Interviewer: The binder covers a patch on a DUF3108 domain-containing protein from Nevskiales, where a leucine-rich helix lies beside a largely charged strand.

The target is: MIRSLASLLLVLLGSAHSALAAEPADGTRRFYGHAYDLKTNRYLYTETYEQVYKGGQWVSGRIRFFAPDGKPIGDKTLDFSASLYIPRYRFEIPAERYVESITGVSGDKVELLKQVEGKTQTKTVPRDDTTAGDSGFHSYLVAHFDELMRGQTLAFNFIVAGNLDRYKFRARRIEDGQFQGRTAVRFRIEPDSLLRYLVSPLELMYDAESKKLLEYRGISNVHDPATGKAYNARIIYPDQPPADAPKVLPPLPAG

The starting minibinder is: MTKSEMKEKAKELKSDIEIAEGMYEEVKNSDDDDEDKERWLKLIEIVRKETKKELKELKEELQ

Co-folded model of the target and the binder:
């Protein structure tokens, strides 16, 4: 009588509990990034993201960059179809006549392009399975998240198309931090060489359970028009706009 | 470390030296305060020298 139905439901719930740990669904994620000057905390720009996921992997996307008054600064399109960690991508800042791009990704090499004031330079660099490029660093860190959580140092190659080169980096876990009242894991990314003493590291905060990037501290894609150099930025990805963000934000791309 | 790994490391060290040399010239020619310049130039020279030493040792091991 009641025992039979209750036993069946209990078994189904138990199986459903196991299935609740299933992989992220396919679809498009849309969200904002809010960039602040790392030193002065001045609001620099807004990022709008469109990330397409298939099979739990980031496969394509678009990132747009807007000044605090809403004027467009730049645009980046990404395609990870050839590599989970190295997108073909194009980033441009029209006001600077600036383009940086990964135009091709093969099994053992990557084609880079840089355009400054109408002049185009290209270069081919080698790649392997430990190579990431641009926003693909996120996917690479997520793929190795358990290693980082155990305190292992993760060495990898990073392609910087804006420099027409690749560099050896390392990532490691550092002391945990706080993001909006919750504990977040922190990773430091720096050159895997003595150059680490000459450059500021990247510092990242992640949610340990969701592996979501919460905060990025370091060199930005966006340039300071006063100096011509990349901003050194703190970029946050909160669920709600911060109180000191512009009152009117650019609309997120429609699905 | 294999010979292939040593050759790749040597290429990376050469690249690091070129980067440090470029940073040196950029700092030297900047509008920065003289005290800041001196501090950076000294640090860059230390890094360059130690990297050249590592490259020399690696090349000797490859011989």
């Amino acid at each position: 009588m009641i025992r039979s139905l209750a036993s069946l439901l209990l078994v189904l719930l138990g199986s459903a509990h196991s299935a609740l740990a299933a992989e992220p669904a396919d679809g498009t994620r849309r969200f904002y990034g809010h960039a602040y000057d790392l030193k002065t905390n001045r609001y620099l720009y807004t990022e709008t993201y469109e990330q397409v996921y298939k099979g739990g992997q980031w496969v394509s996307g678009r990132i747009r960059f807007f000044a605090p008054d809403g004027k467009p600064i730049g645009d980046k399109t990404l395609d990870f179809s050839a590599s989970l960690y190295i997108p073909r991508y194009r980033f441009e800042i029209p006001a600077e006549r600036y383009v940086e791009s990964i135009t091709g990704v093969s099994g053992d090499k990557v084609e880079l392009l840089k355009q400054v004031e109408g002049k185009t330079q290209t270069k081919t660099v080698p790649r392997d399975d430990t190579t990431a490029g641009d926003s693909g660093f996120h996917s690479y860190l997520v793929a190795h998240f358990d290693e980082l959580m155990r305190g292992q140092t993760l060495a990898f190659n990073f392609i910087v198309a804006g420099n027409l080169d690749r560099y050896k980096f390392r990532a490691r876990r550092i002391e945990d931090g706080q993001f909006q009242g919750r504990t977040a894991v922190r990773f430091r990314i720096e050159p895997d060489s003595l150059l680490r003493y000459l450059v500021s590291p990247l510092e990242l905060m992640y949610d340990a359970e969701s592996k979501k990037l919460l905060e990025y501290r370091g060199i930005s894609n966006v340039h300071d028009p006063a100096t011509g150099k990349a901003y050194n930025a703190r970029i946050i990805y909160p669920d709600q706009p911060p109180a000191d963000a512009p009152k009117v934000l650019p609309p997120l791309p429609a699905g | 470390m294999t010979k292939s790994e040593m050759k790749e490391k040597a290429k990376e060290l050469k690249s690091d030296i070129e980067i440090a040399e470029g940073m040196y010239e950029e700092v030297k020619n900047s509008d920065d305060d003289d005290e800041d310049k001196e501090r950076w130039l000294k640090l860059i020279e230390i890094v360059r020298k130690e990297t050249k030493k590592e490259l020399k040792e690696l090349k000797e091991e490859l011989q």

How do they meet?

Designer: The binder's first helix spans both features: E8 forms a salt bridge with target R166, E12 rests against K168, D16 hydrogen-bonds to S193, and I19 lies against Y167 and L195. Binder M23 joins W40, L43, I44 and V47 of the second helix around target L198. All structures and effects on binding here come from computation, not experiment.

Interviewer: The first step is K9->N with I44->K. Binder K9 grazes target D192, and I44 sits against L198. What happens?

Designer: The variant ranks lower, so the start remains the working design. No reliable pose emerges, but a charge beside a leucine is plausibly unfavorable.

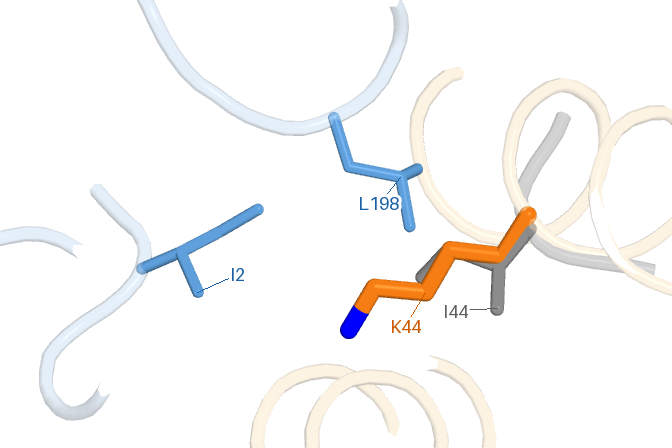
I44->K near target I2 and L198, with the old side chain gray, the new one orange and target residues blue. Throughout, dashed lines are the polar contacts of just the one model drawn; the discussion ignores those that don't recur across predictions.

Interviewer: What about D16->M with I44->W? Binder D16 touches target L195 as well as S193, while I44 meets L198.

Designer: Computed binding goes down, again with an uncertain pose. Methionine may forfeit the serine hydrogen bond, or tryptophan may fit poorly.

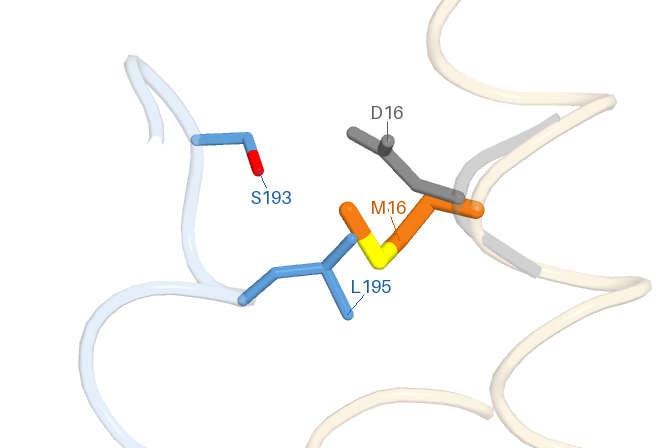
D16->M laid onto the earlier pose, with target S193 and L195.

Interviewer: Next come S15->H and D33->P. Binder S15 just brushes target D165, and D33, in the loop, has no lasting contact.

Designer: This scores far above the start and becomes the working design. H15 hydrogen-bonds to target D165, P33 makes no stable contact, and binder E8 loses its salt bridge. Histidine's longer reach toward the strand is the likely benefit, though proline could contribute by stiffening the loop.

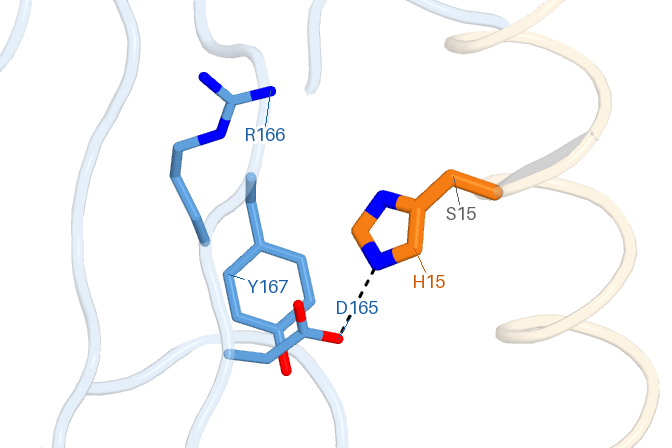
S15->H with target D165, R166 and Y167, the old binder laid onto the new pose.

Interviewer: And H15->Y with D32->T? H15 has that hydrogen bond, and binder D32 currently forms a salt bridge with target R3.

Designer: The pair is predicted to destabilize the complex greatly. Y15 still bonds to target D165 and lies against it and Y167, but the R3 bridge disappears, the pose moves, and binder W40 leaves target I2. Either the larger ring or the lost charge could be responsible.

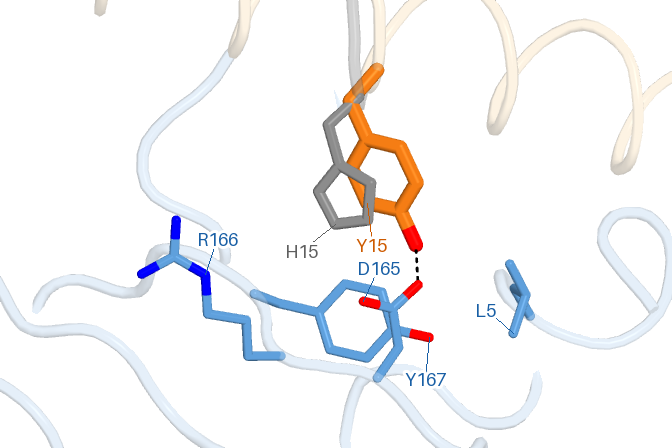
H15->Y with target L5, D165, R166 and Y167.

Interviewer: How do V27->T and W40->R fare? Binder V27 skims target L5, and W40 rests on I2 and L198.

Designer: Computed binding goes up, and both edits enter the working design. The binder repositions: R40 hydrogen-bonds to the backbone of target L198, I19 gains target L5, and T27 has no persistent partner. Arginine can donate to a backbone carbonyl, which may help, but so may the new seating.

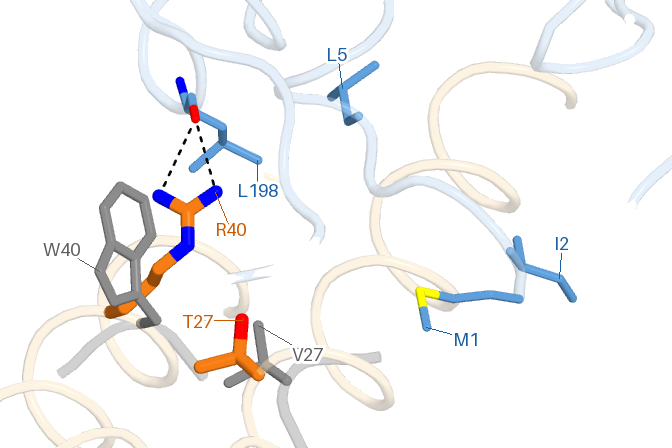
W40->R and V27->T with target M1, I2, L5 and L198.

Interviewer: Then H15->Q with D32->M? Binder H15 now lies against target D165 and Y167, keeping its hydrogen bond, and D32 hardly reaches K229.

Designer: The ranking is essentially unchanged, so neither is kept. Q15 bonds to target D165 and the R166 backbone and touches Y167. M32 makes no regular contact, and binder E26 stops resting on target S4. Glutamine seems able to stand in as a hydrogen-bond donor of similar reach.

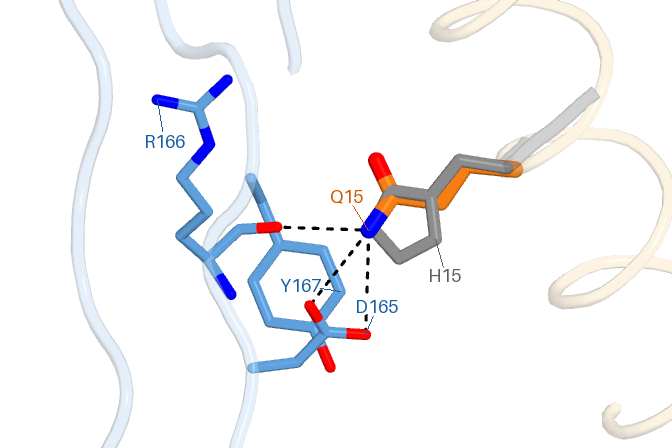
H15->Q beside target D165, R166 and Y167.

Interviewer: What of L43->V with V47->L? Both binder residues contact target L198, and V47 also meets L194.

Designer: They are expected to reduce affinity sharply. Both still touch L198, but L47 meets target Y197 in place of L194. That suggests shape matters here even when the chemistry stays hydrophobic, although shortening residue 43 may share the blame.

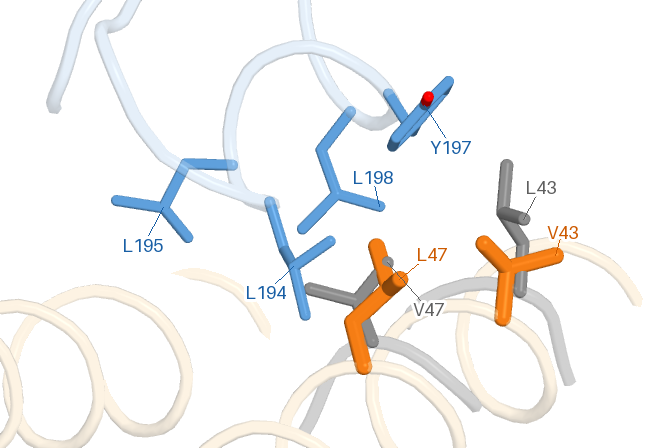
V47->L and L43->V with target L194, L195, Y197 and L198.

Interviewer: Take E12->Y and E26->L. Binder E12 has a salt bridge to target K168, and E26 lies against S4, hydrogen-bonding to its backbone.

Designer: This scores about level with the working design, which stays. Y12 leans on target K168 and hydrogen-bonds to N157, while L26 only grazes S4. The new contacts may offset those lost.

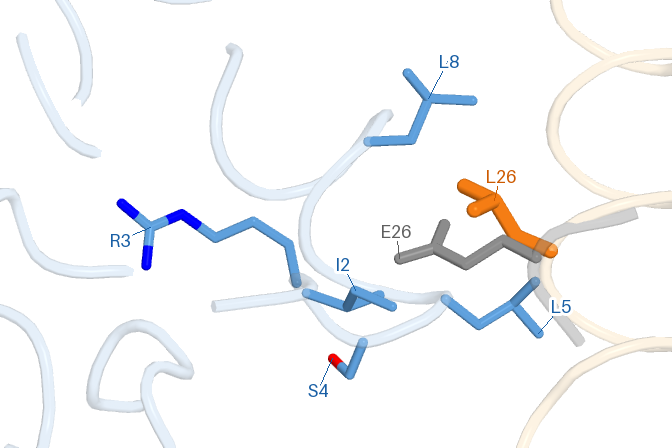
E26->L with target I2, R3, S4, L5 and L8.

Interviewer: And D16->G with I44->Q? Binder D16 still engages target S193 and L195, and I44 engages L198.

Designer: That ranks lower. G16 loses the S193 bond and scarcely reaches L195, though Q44 stays on L198. Binder E12 switches its bridge from target K168 to R166, and R40 loses its backbone bond. Glycine may loosen the helix, and polar glutamine may suit leucine less well.

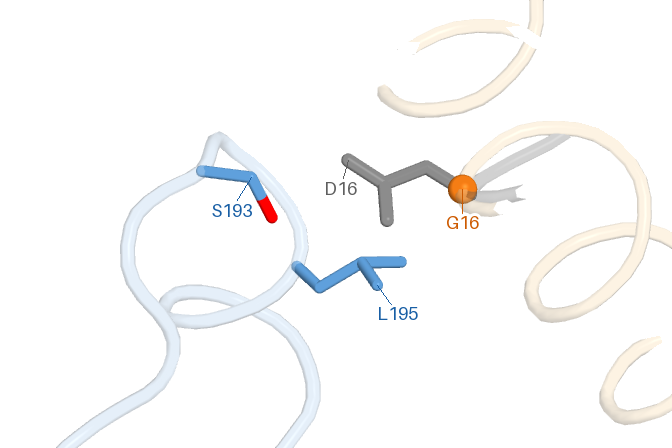
D16->G beside target S193 and L195.

Interviewer: What follows from A10->V and E61->A, where neither binder residue has a regular target partner?

Designer: Computed binding holds about steady, and the edits are dropped. Neither new residue engages the target, which probably explains it.

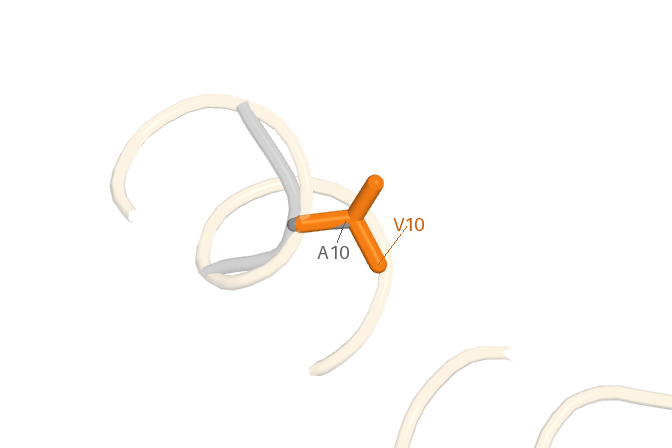
A10->V, with no target residue near enough to draw.

Interviewer: How about R40->F with L43->D? Binder R40 bonds to the backbone of target L198, and L43 rests against that residue.

Designer: There is little predicted change, and the working design stands. F40 settles against L198, while D43 hardly touches it. The phenyl ring might replace the packing that leucine supplied, so the arginine bond appears dispensable in this combination.

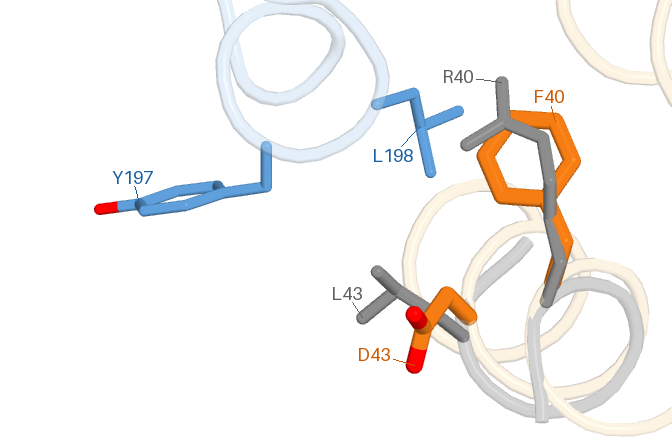
R40->F and L43->D with target Y197 and L198.

Interviewer: Now E26->N with D32->M. Binder E26 holds target S4, and D32 brushes K229.

Designer: The variant ranks about the same and is set aside. N26 lies against target I2 instead, M32 has no lasting partner, and binder H15 loses its packing against D165. The S4 contact looks replaceable.

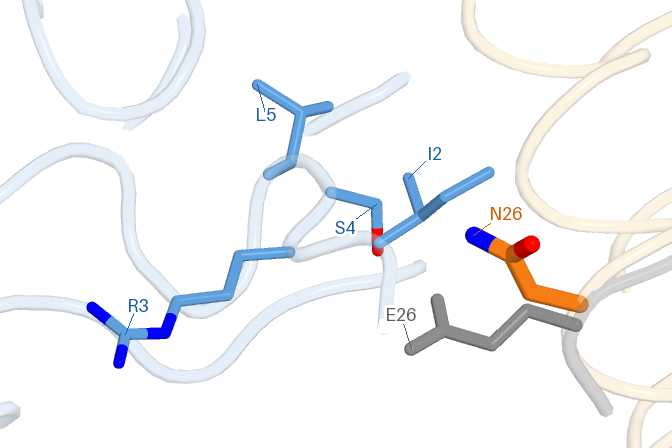
E26->N with target I2, R3, S4 and L5.

Interviewer: And E26->S with D32->W, starting from those same S4 and K229 contacts?

Designer: Computed binding barely moves, so nothing carries forward. Neither new residue keeps a target contact, and binder I19 and M23 both leave target L5. This edge of the interface apparently contributes little.

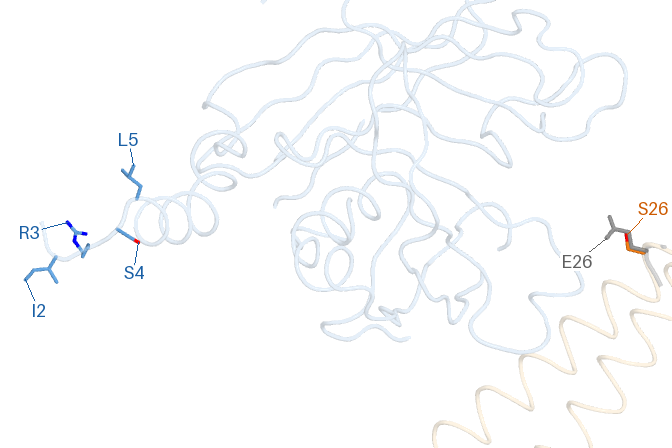
E26->S with target I2, R3, S4 and L5.

Interviewer: Consider H15->Y with I19->Y. Binder H15 engages target D165 and Y167, while I19 sits among L5, Y167 and L195.

Designer: It scores far below the working design. Y15 keeps Y167 but loses the D165 bond. Y19 bonds to the target L5 backbone and touches L5, L195 and V199. The pose changes, with binder R40 settling against L198 while M23 and E26 lose packing on L5 and S4. Two large rings may push the binder out of its seat.

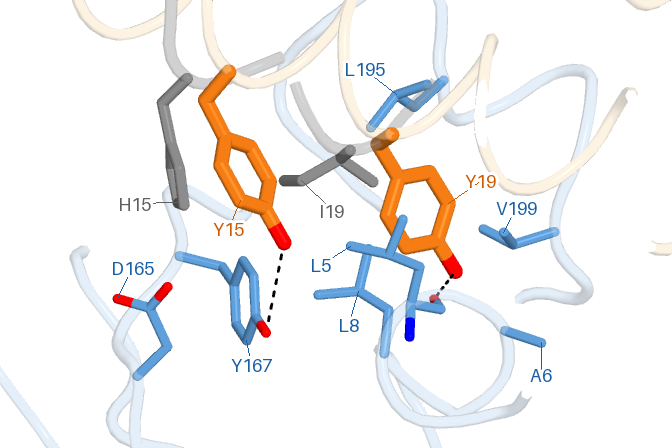
I19->Y and H15->Y with target residues including L5, D165, Y167, L195 and V199.

Interviewer: What about R40->W with L43->W, where the old residues supply a backbone bond and packing at target L198?

Designer: These are predicted to destabilize the complex. W40 rests on L198 without the bond, W43 only skims it, and binder I19 leaves target L5. Since phenylalanine and aspartate are tolerated here, the combined bulk is a plausible cause.

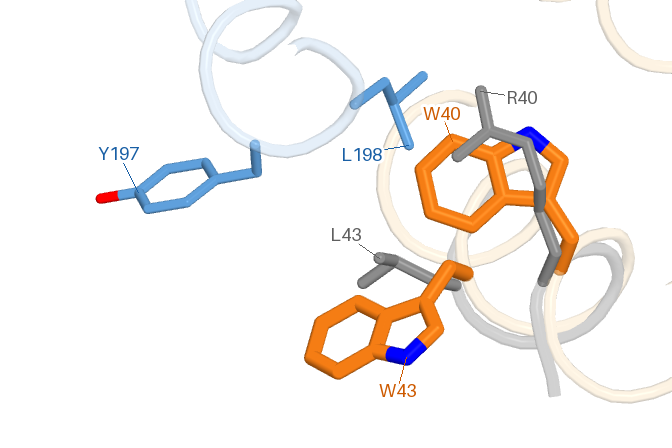
R40->W and L43->W with target Y197 and L198.

Interviewer: And H15->Y with A20->L? Binder H15 contacts target D165 and Y167, and A20 just reaches L195.

Designer: Computed binding goes down. L20 packs against L195, but Y15 merely brushes D165 and R166. Binder I19 and M23 lose target L5, and E26 loses its packing on S4. The added leucine contact probably cannot repay the missing hydrogen bond.

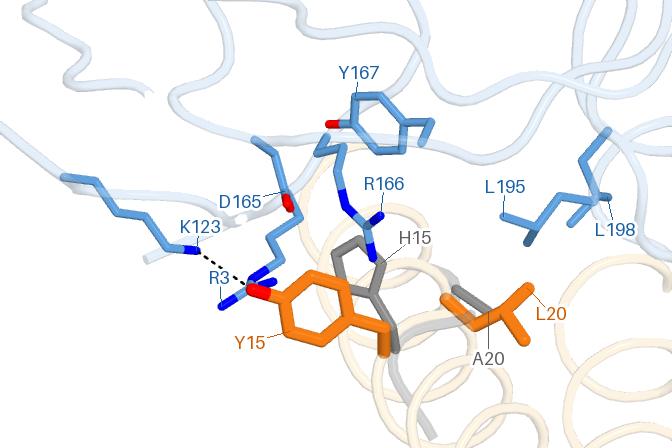
H15->Y and A20->L with target residues including D165, R166, Y167 and L195.

Interviewer: Which design ranks highest overall?

Designer: The one carrying S15->H, V27->T, D33->P and W40->R. It scores far above the start, and its interface is predicted with confidence.

Its sequence is: MTKSEMKEKAKELKHDIEIAEGMYEETKNSDDPDEDKERRLKLIEIVRKETKKELKELKEELQ

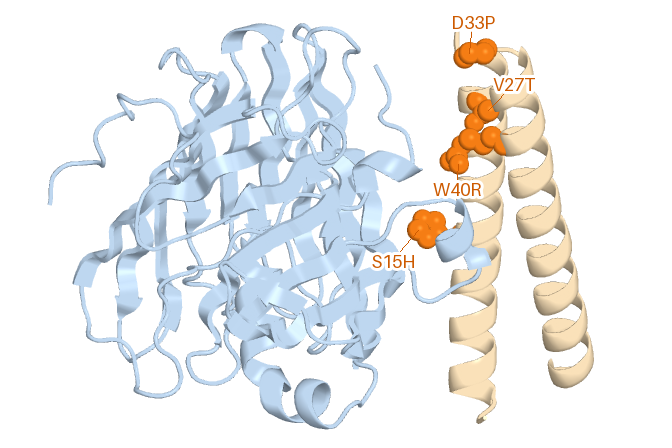
The final complex, with the target pale blue, the binder pale orange and side chains that differ from the start as orange spheres.

Interviewer: What does this target want from a binder?

Designer: The predictions favor a medium-sized hydrogen-bond donor at binder position 15, histidine or glutamine, facing target D165 and Y167. Nearby, they favor keeping D16 for target S193 and I19 for Y167 and L195. Around target L198 they favor moderately sized hydrophobic residues, M23, I44 and V47, with V47 also reaching L194. Positions 40 and 43 accept arginine with leucine, or phenylalanine with aspartate. Positions 12, 26 and, in the final pose, 32 appear tolerant.

The predictions disfavor variants with tyrosine at 15 or 19, tryptophan at both 40 and 43, replacements for D16 or I44, or the L43->V and V47->L pair. Because the edits come in pairs, these preferences for single positions remain inferences.